Side-chain swaps in a minibinder directed at a bacterial XRE-family transcriptional regulator

The starting design was a 73-residue helical minibinder, modelled with its second, third and fourth helices against a bacterial transcriptional regulator of the XRE family.

Starting design: SSEAWKEFLKKAFKVIDDSKNLTGRKKIRVKNTLESVGGKKVTSDVLKKLFIIIGDDEVLNKLFKLIHEYRNQ

Target: MEFGKTVKELRLKHNMTLRDLAKTSGCSISFLSQLERDLISPTVASLRKIADALGVTITSFFSGDDSETDSIVVRKDKRVRLGSKASKVVYESLKHREANSVLEPLYHILDKGAYSGDDYNIHLGEEFVYVMKGQVEITLDGRPMTLNEGDSALYNSNVPHRWKNTFDGETILLWVNTPPTF

Predicted complex (target, then binder):
């Protein structure tokens, strides 16, 4: 998957030559020419320079441009998925990545047998969990706690923690972290 | 080819596993995202997912390079 077509389309939309974009972004004409032809792999830093010069966000290069920043609302059918079908867990982001926020709200769909892994998680911040459906066990500093449908927990993330779906079926959680971890 | 995919995945997993900046949860999610490609073309949707999950420029730069090399085989 390549960025080049999108960079070229956005450049042309702004009526810029390669020389214009090079001047504005600080990238060389040769680099931009090769990038637009998908002949090189850009760094994130180079992509930021180009995005700034074009007045777009870096994510515009992945999915094509549309009115991605027109609201603070994330529609249910437009959530970004952050897991794979191979795992028993689906994570859906409930915020736009470009939203400058201290909160990271997630929608977790846990299949039967889903768990966070054998290792404990530790990070700065806080986590809030609300059980929308099913049952989850959260182990916090070695102490397991079962949350049923409608239960919630708020805890400091800097102690060892992990979770597992203990429901004989699908569990659905609203999970909010601070600061964002992904 | 199947061999190119296996070699790419091996290199990519090493980059992920060696990272000091990714949590264990992120490492698992990144690996799962890569495995979902299944030896096919790495799409813009996959790249967007990797960008969002990883959030670390060093890991992203290394993976972008490996993906570019895979596509040129």
């Amino acid at each position: 998957m390549e960025f080049g077509k999108t960079v070229k389309e956005l450049r042309l939309k702004h009526n810029m030559t390669l020389r214009d974009l090079a001047k504005t972004s600080g990238c060389s004409i040769s680099f931009l020419s090769q990038l637009e032809r998908d002949l090189i792999s850009p760094t994130v830093a180079s992509l930021r320079k180009i995005a700034d010069a074009l007045g777009v966000t870096i994510t515009s290069f992945f999915s094509g441009d549309d009115s991605e920043t027109d609201s603070i609302v994330v529609r249910k059918d437009k959530r970004v998925r952050l897991g794979s079908k191979a795992s028993k867990v689906v994570y859906e982001s409930l915020k736009h990545r470009e939203a400058n926020s201290v909160l990271e709200p997630l929608y977790h769909i846990l299949d039967k047998g889903a768990y966070s892994g054998d290792d404990y998680n530790i990070h700065l911040g806080e986590e809030f969990v609300y059980v929308m459906k099913g049952q989850v066990e959260i182990t916090l500093d070695g102490r397991p706690m079962t949350l049923n449908e409608g239960d919630s927990a708020l805890y400091n993330s800097n102690v060892p923690h992990r979770w597992k779906n203990t429901f004989d079926g699908e569990t659905i959680l609203l999970w909010v972290n601070t600061p964002p971890t992904f | 080819s199947s061999e190119a995919w296996k070699e790419f995945l091996k290199k990519a997993f090493k980059v992920i596993d060696d990272s000091k900046n990714l949590t264990g949860r992120k490492k698992i999610r990144v690996k799962n995202t890569l495995e979902s490609v299944g030896g096919k073309k790495v799409t813009s949707d996959v790249l967007k997912k990797l960008f969002i999950i990883i959030g670390d420029d060093e890991v992203l730069n290394k993976l972008f390079k490996l993906i570019h090399e895979y596509r040129n085989q």

On binder helix 2, Arg25 formed a salt bridge with target Glu127, and Arg29 lay against target Tyr91 and Phe182. Helix 3 gathered Ser44, Leu47, Lys48 and Phe51 around target Phe62. On helix 4, Asp57 paired with target Arg48, Phe64 met target Phe3, and His68 rested along the target loop from Leu39 to Ser41.

All structures and binding effects were computed, not measured. Each candidate carried one swap and was compared with the reference, the best design up to that point.

The complex with the p.Arg29Met variant was predicted to be about as tight as that with the reference. Methionine kept the contact with target Tyr91 but not that with Phe182, while binder Arg71 gained a hydrogen bond to the backbone of target Met1. The charge at position 29 seemed dispensable, but the swap was not retained.

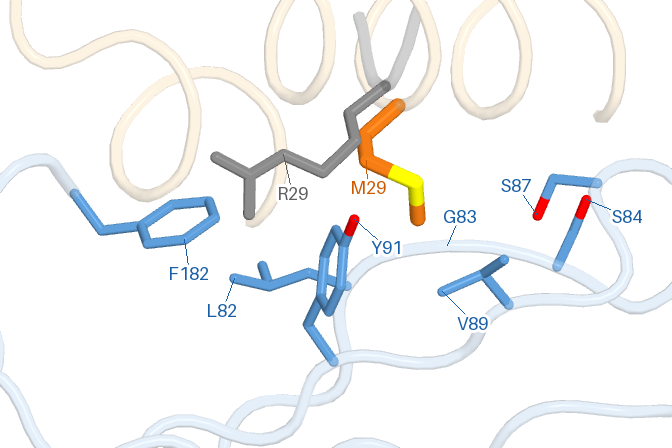
The p.Arg29Met site, with the old side chain in gray, the new one in orange and target residues, including Tyr91 and Phe182, in blue. Only one of the repeated predictions is pictured each time, with dashes for its possible hydrogen bonds; the discussion ignores those that don't recur across predictions.

The p.Phe64Gln form was predicted to grip the target less tightly. In helix 4, Phe64 had set its ring against target Phe3 and hydrogen-bonded through its backbone to target Ser41. The variant could not be placed reliably, so the cost of trading a hydrophobic ring for a polar amide could only be inferred.

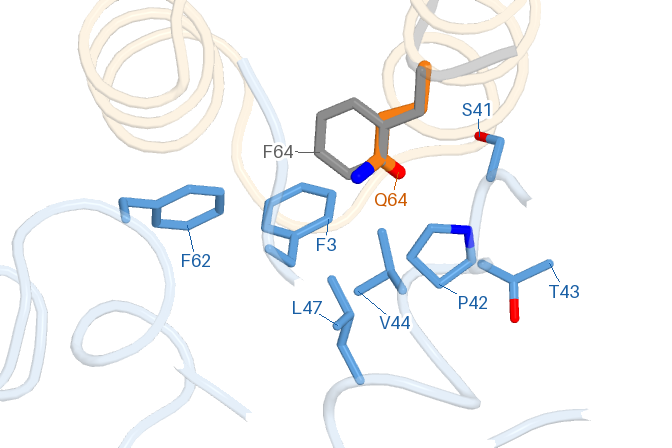
The p.Phe64Gln variant laid onto the reference pose, near target Phe3, Ser41 and Phe62.

The sequence containing p.Phe64Leu bound more loosely in the prediction. Its position on the target was also uncertain. Because leucine is hydrophobic, this result and the glutamine result together suggested that the site beside target Phe3 needed the size or flat shape of a ring as well. Phe64 stayed.

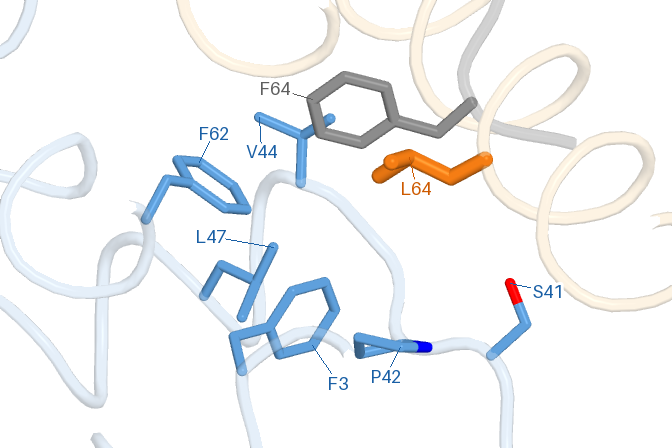
The p.Phe64Leu site among target Phe3, Val44, Leu47 and Phe62.

Following p.Asp57Val, the binder was expected to bind more weakly. Asp57 had touched target Val44 and formed the salt bridge with target Arg48. No dependable arrangement emerged for the variant, but valine cannot pair with a charge, which plausibly explained the loss. The starting design remained the reference.

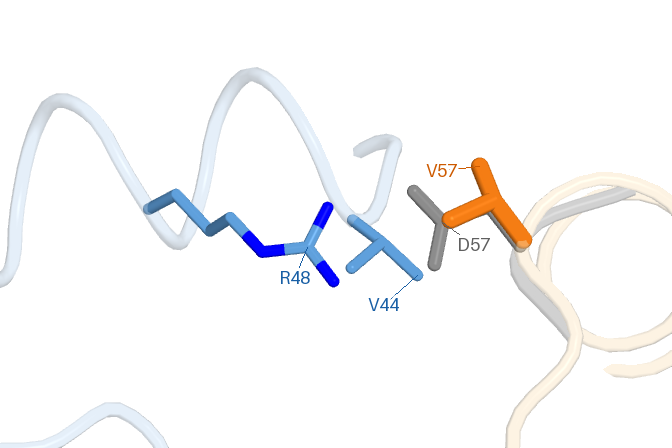
The p.Asp57Val variant superimposed on the reference pose, beside target Val44 and Arg48.

Of the reference and the p.Lys48Tyr variant, the better predicted binder was the variant. From helix 3, lysine had contacted only target Phe62, whereas tyrosine also reached Thr59, Val80 and Arg97. Its broad ring probably filled this surface better than a flexible chain. The binder also shifted, its Asp45 gaining a salt bridge with target Arg97 and its Lys26 leaving target Phe182. This candidate became the reference.

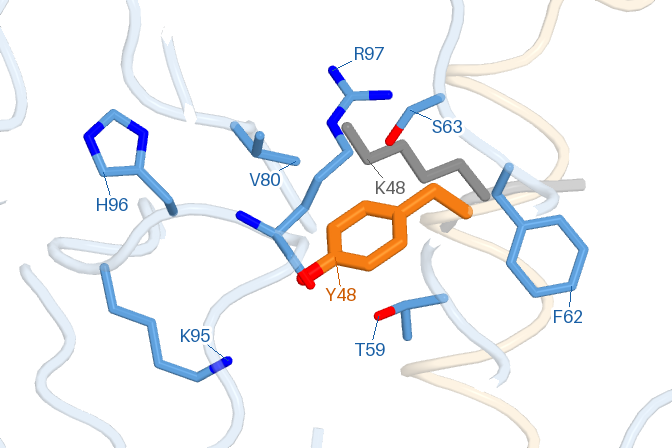
The p.Lys48Tyr site with target Thr59, Phe62, Val80 and Arg97.

Compared with the reference, p.Asn32Glu produced tighter computed binding and was carried forward. Both residues hydrogen-bonded from helix 2 to target Ser84, and binder Leu47 and Phe64 lost contact with target Met1. A carboxylate may accept a stronger hydrogen bond than an amide, although the contacts alone did not explain the gain.

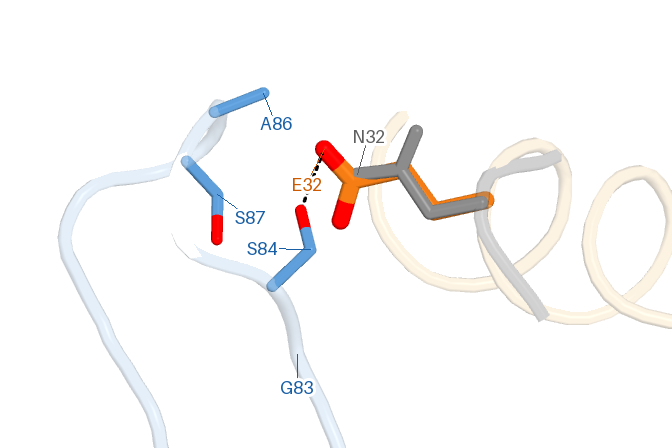
The p.Asn32Glu site beside target Ser84, Ala86 and Ser87.

The p.Arg25Lys complex was modelled as roughly equal in tightness to the reference complex. Binder Arg25 by now lay against target Ser116, and lysine instead hydrogen-bonded to the backbone of target Tyr115. Contacts added elsewhere, including binder Arg29 with target Gly83, brought no clear advantage, and the reference stood.

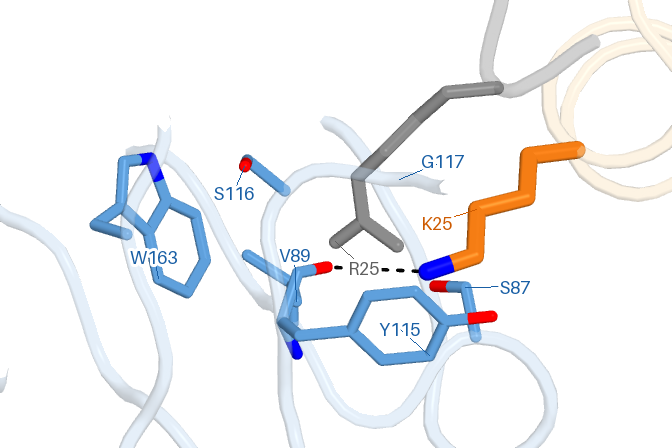
The p.Arg25Lys site near target Tyr115, Ser116 and Trp163.

The p.Arg25Met form was expected to grip the target about as tightly as the reference. Methionine leaned on target Ser87 in place of Ser116, and binder Leu47 regained target Met1. A positive charge therefore seemed unnecessary at position 25 in this background. The swap was not adopted.

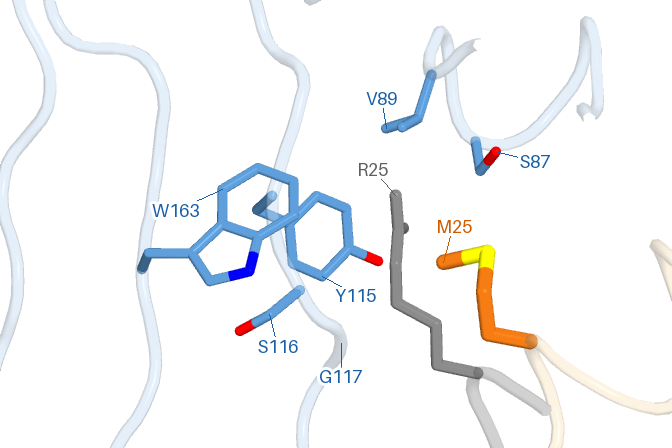
The p.Arg25Met site with target Ser87, Val89 and Ser116.

The sequence containing p.Arg29His bound with essentially unchanged predicted tightness. Histidine gave up arginine's contact with target Tyr91 to touch and hydrogen-bond with target Ser87. One interaction may simply have offset the other, and the reference was kept.

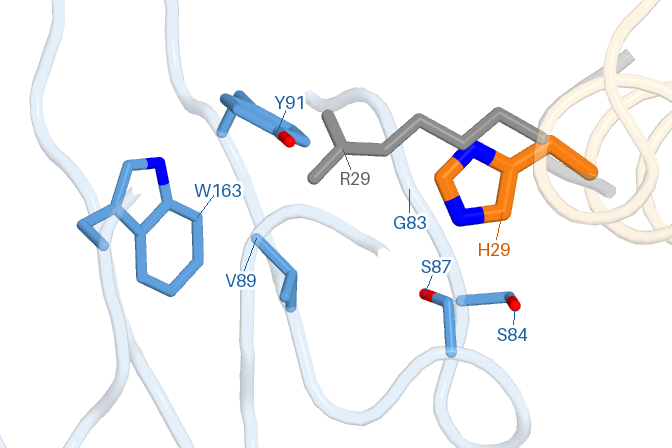
The p.Arg29His site near target Ser84, Ser87 and Tyr91.

Following p.Arg29Met, now made alongside Tyr48 and Glu32, the binder was predicted to bind more strongly. Where arginine had met only target Tyr91, methionine lay against Leu82, Gly83, Tyr91 and Phe182, a largely nonpolar patch suited to an uncharged chain. The same swap had been neutral in the starting design, so the intervening shift in pose may have brought this patch within reach. Met29 entered the reference.

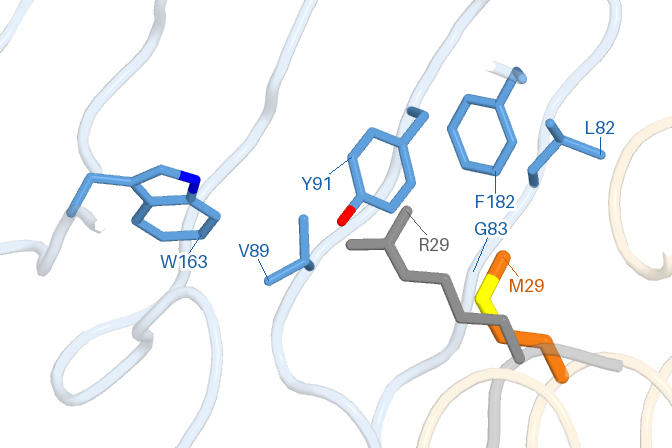
The p.Arg29Met site among target Leu82, Gly83, Tyr91 and Phe182.

Between the reference and the p.Arg71Ala variant, neither was clearly the better predicted binder. From helix 4, Arg71 had rested on target Met1 and hydrogen-bonded to its backbone, whereas alanine only grazed it. Binder Lys41 gained contact with target Glu2. The arginine's interactions appeared minor or replaceable, and the reference did not change.

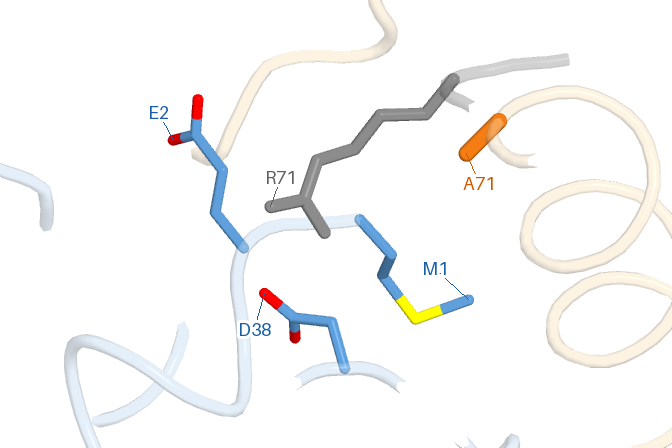
The p.Arg71Ala site beside target Met1, Glu2 and Asp38.

Relative to the reference, p.His68Val gave looser computed binding. Histidine had covered target Leu39, Ile40 and Ser41, but valine met just Ser41 and Met1. Contacts elsewhere were rearranged, with binder Tyr48 losing target Phe62 and binder Phe51 exchanging target Thr59 for Val44. The short, branched side chain probably could not span the loop, and it was set aside.

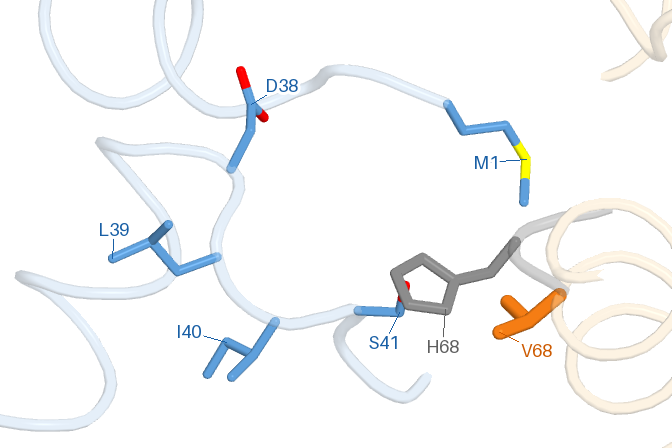
The p.His68Val site with target Met1, Leu39, Ile40 and Ser41.

The complex with the p.His68Ser variant was predicted to be less tight than that with the reference. Serine made only glancing contact with target Met1 and Ser41, leaving Leu39 and Ile40 behind. Since a small polar residue and a small nonpolar one both fell short, the reach of the ring seemed to matter. His68 was kept.

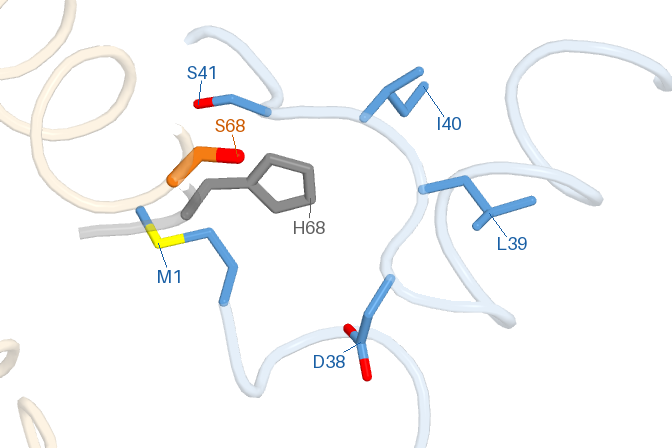
The p.His68Ser site near target Met1 and the loop from Asp38 to Ser41.

The p.Phe51Ile form gripped the target less tightly in the model. The helix 3 phenylalanine had extended across target Ile58, Thr59 and Phe62, of which isoleucine retained only Phe62. Binder Phe64 also lost target Phe3, binder Met29 lost target Leu82, and binder Glu32 moved its hydrogen bond from target Ser84 to the Lys85 backbone. The ring may thus have helped seat the whole interface, and it remained in the reference.

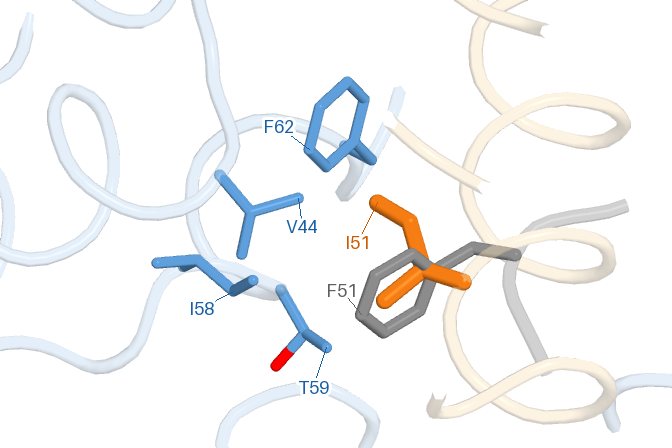
The p.Phe51Ile site among target Val44, Ile58, Thr59 and Phe62.

The sequence containing p.Met29Leu was predicted to bind more tightly and became the reference. Leucine kept target Tyr91 and Phe182 while releasing Leu82 and Gly83. Nearby, the backbone of binder Gly24 gained a hydrogen bond to target Asp119, and binder Arg25 settled against target Phe182 and bonded to its backbone. Leucine itself touched less of the target, so its compact shape may have helped by letting helix 2 sit more favorably.

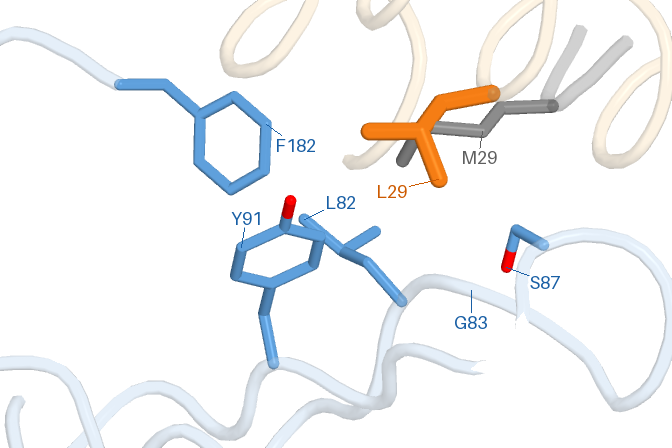
The p.Met29Leu site with target Leu82, Gly83, Tyr91 and Phe182.

Following p.Leu29Tyr, modelled binding was weaker. Tyrosine still met target Tyr91, touched Gly83 and hydrogen-bonded to Ser87, but it lost Phe182. Binder Gly24 lost its bond to target Asp119, and binder Arg25 traded hydrogen bonds with target Tyr91 and Phe182 for bonds to the backbone of Tyr115 and Ser116. The larger side chain probably disturbed the seating of helix 2, and Leu29 was retained.

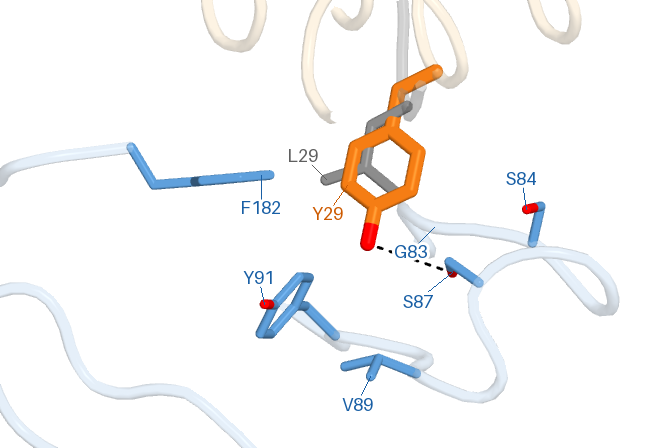
The p.Leu29Tyr site near target Gly83, Ser87, Tyr91 and Phe182.

The best design overall was p.Arg29Leu + p.Asn32Glu + p.Lys48Tyr. Its predicted binding was far better than that of the starting design, and its interface was modelled with confidence.

Final design: SSEAWKEFLKKAFKVIDDSKNLTGRKKILVKETLESVGGKKVTSDVLYKLFIIIGDDEVLNKLFKLIHEYRNQ

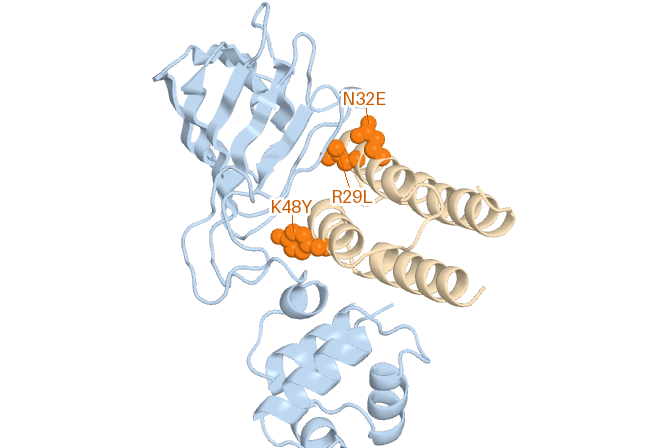
The final complex, with the target in pale blue, the binder in pale orange and the changed side chains Leu29, Glu32 and Tyr48 as orange spheres.

Taken together, the predictions favored an aromatic core, with binder Tyr48, Phe51 and Phe64 surrounding target Phe62 and reaching target Phe3, Thr59 and Val80. They also favored histidine at binder position 68 along the target's Leu39 to Ser41 loop, and acidic residues at binder positions 57 and 32, facing target Arg48 and Ser84 respectively. With Tyr48 and Glu32 present, binder position 29 did best with a medium-sized nonpolar chain against target Tyr91 and Phe182, leucine ahead of methionine. Binder positions 25 and 71 tolerated the swaps tried. The changes to avoid, by these predictions, were replacing the rings at positions 51, 64 or 68 with smaller side chains, exchanging the acid at 57 for valine, and enlarging Leu29 to tyrosine.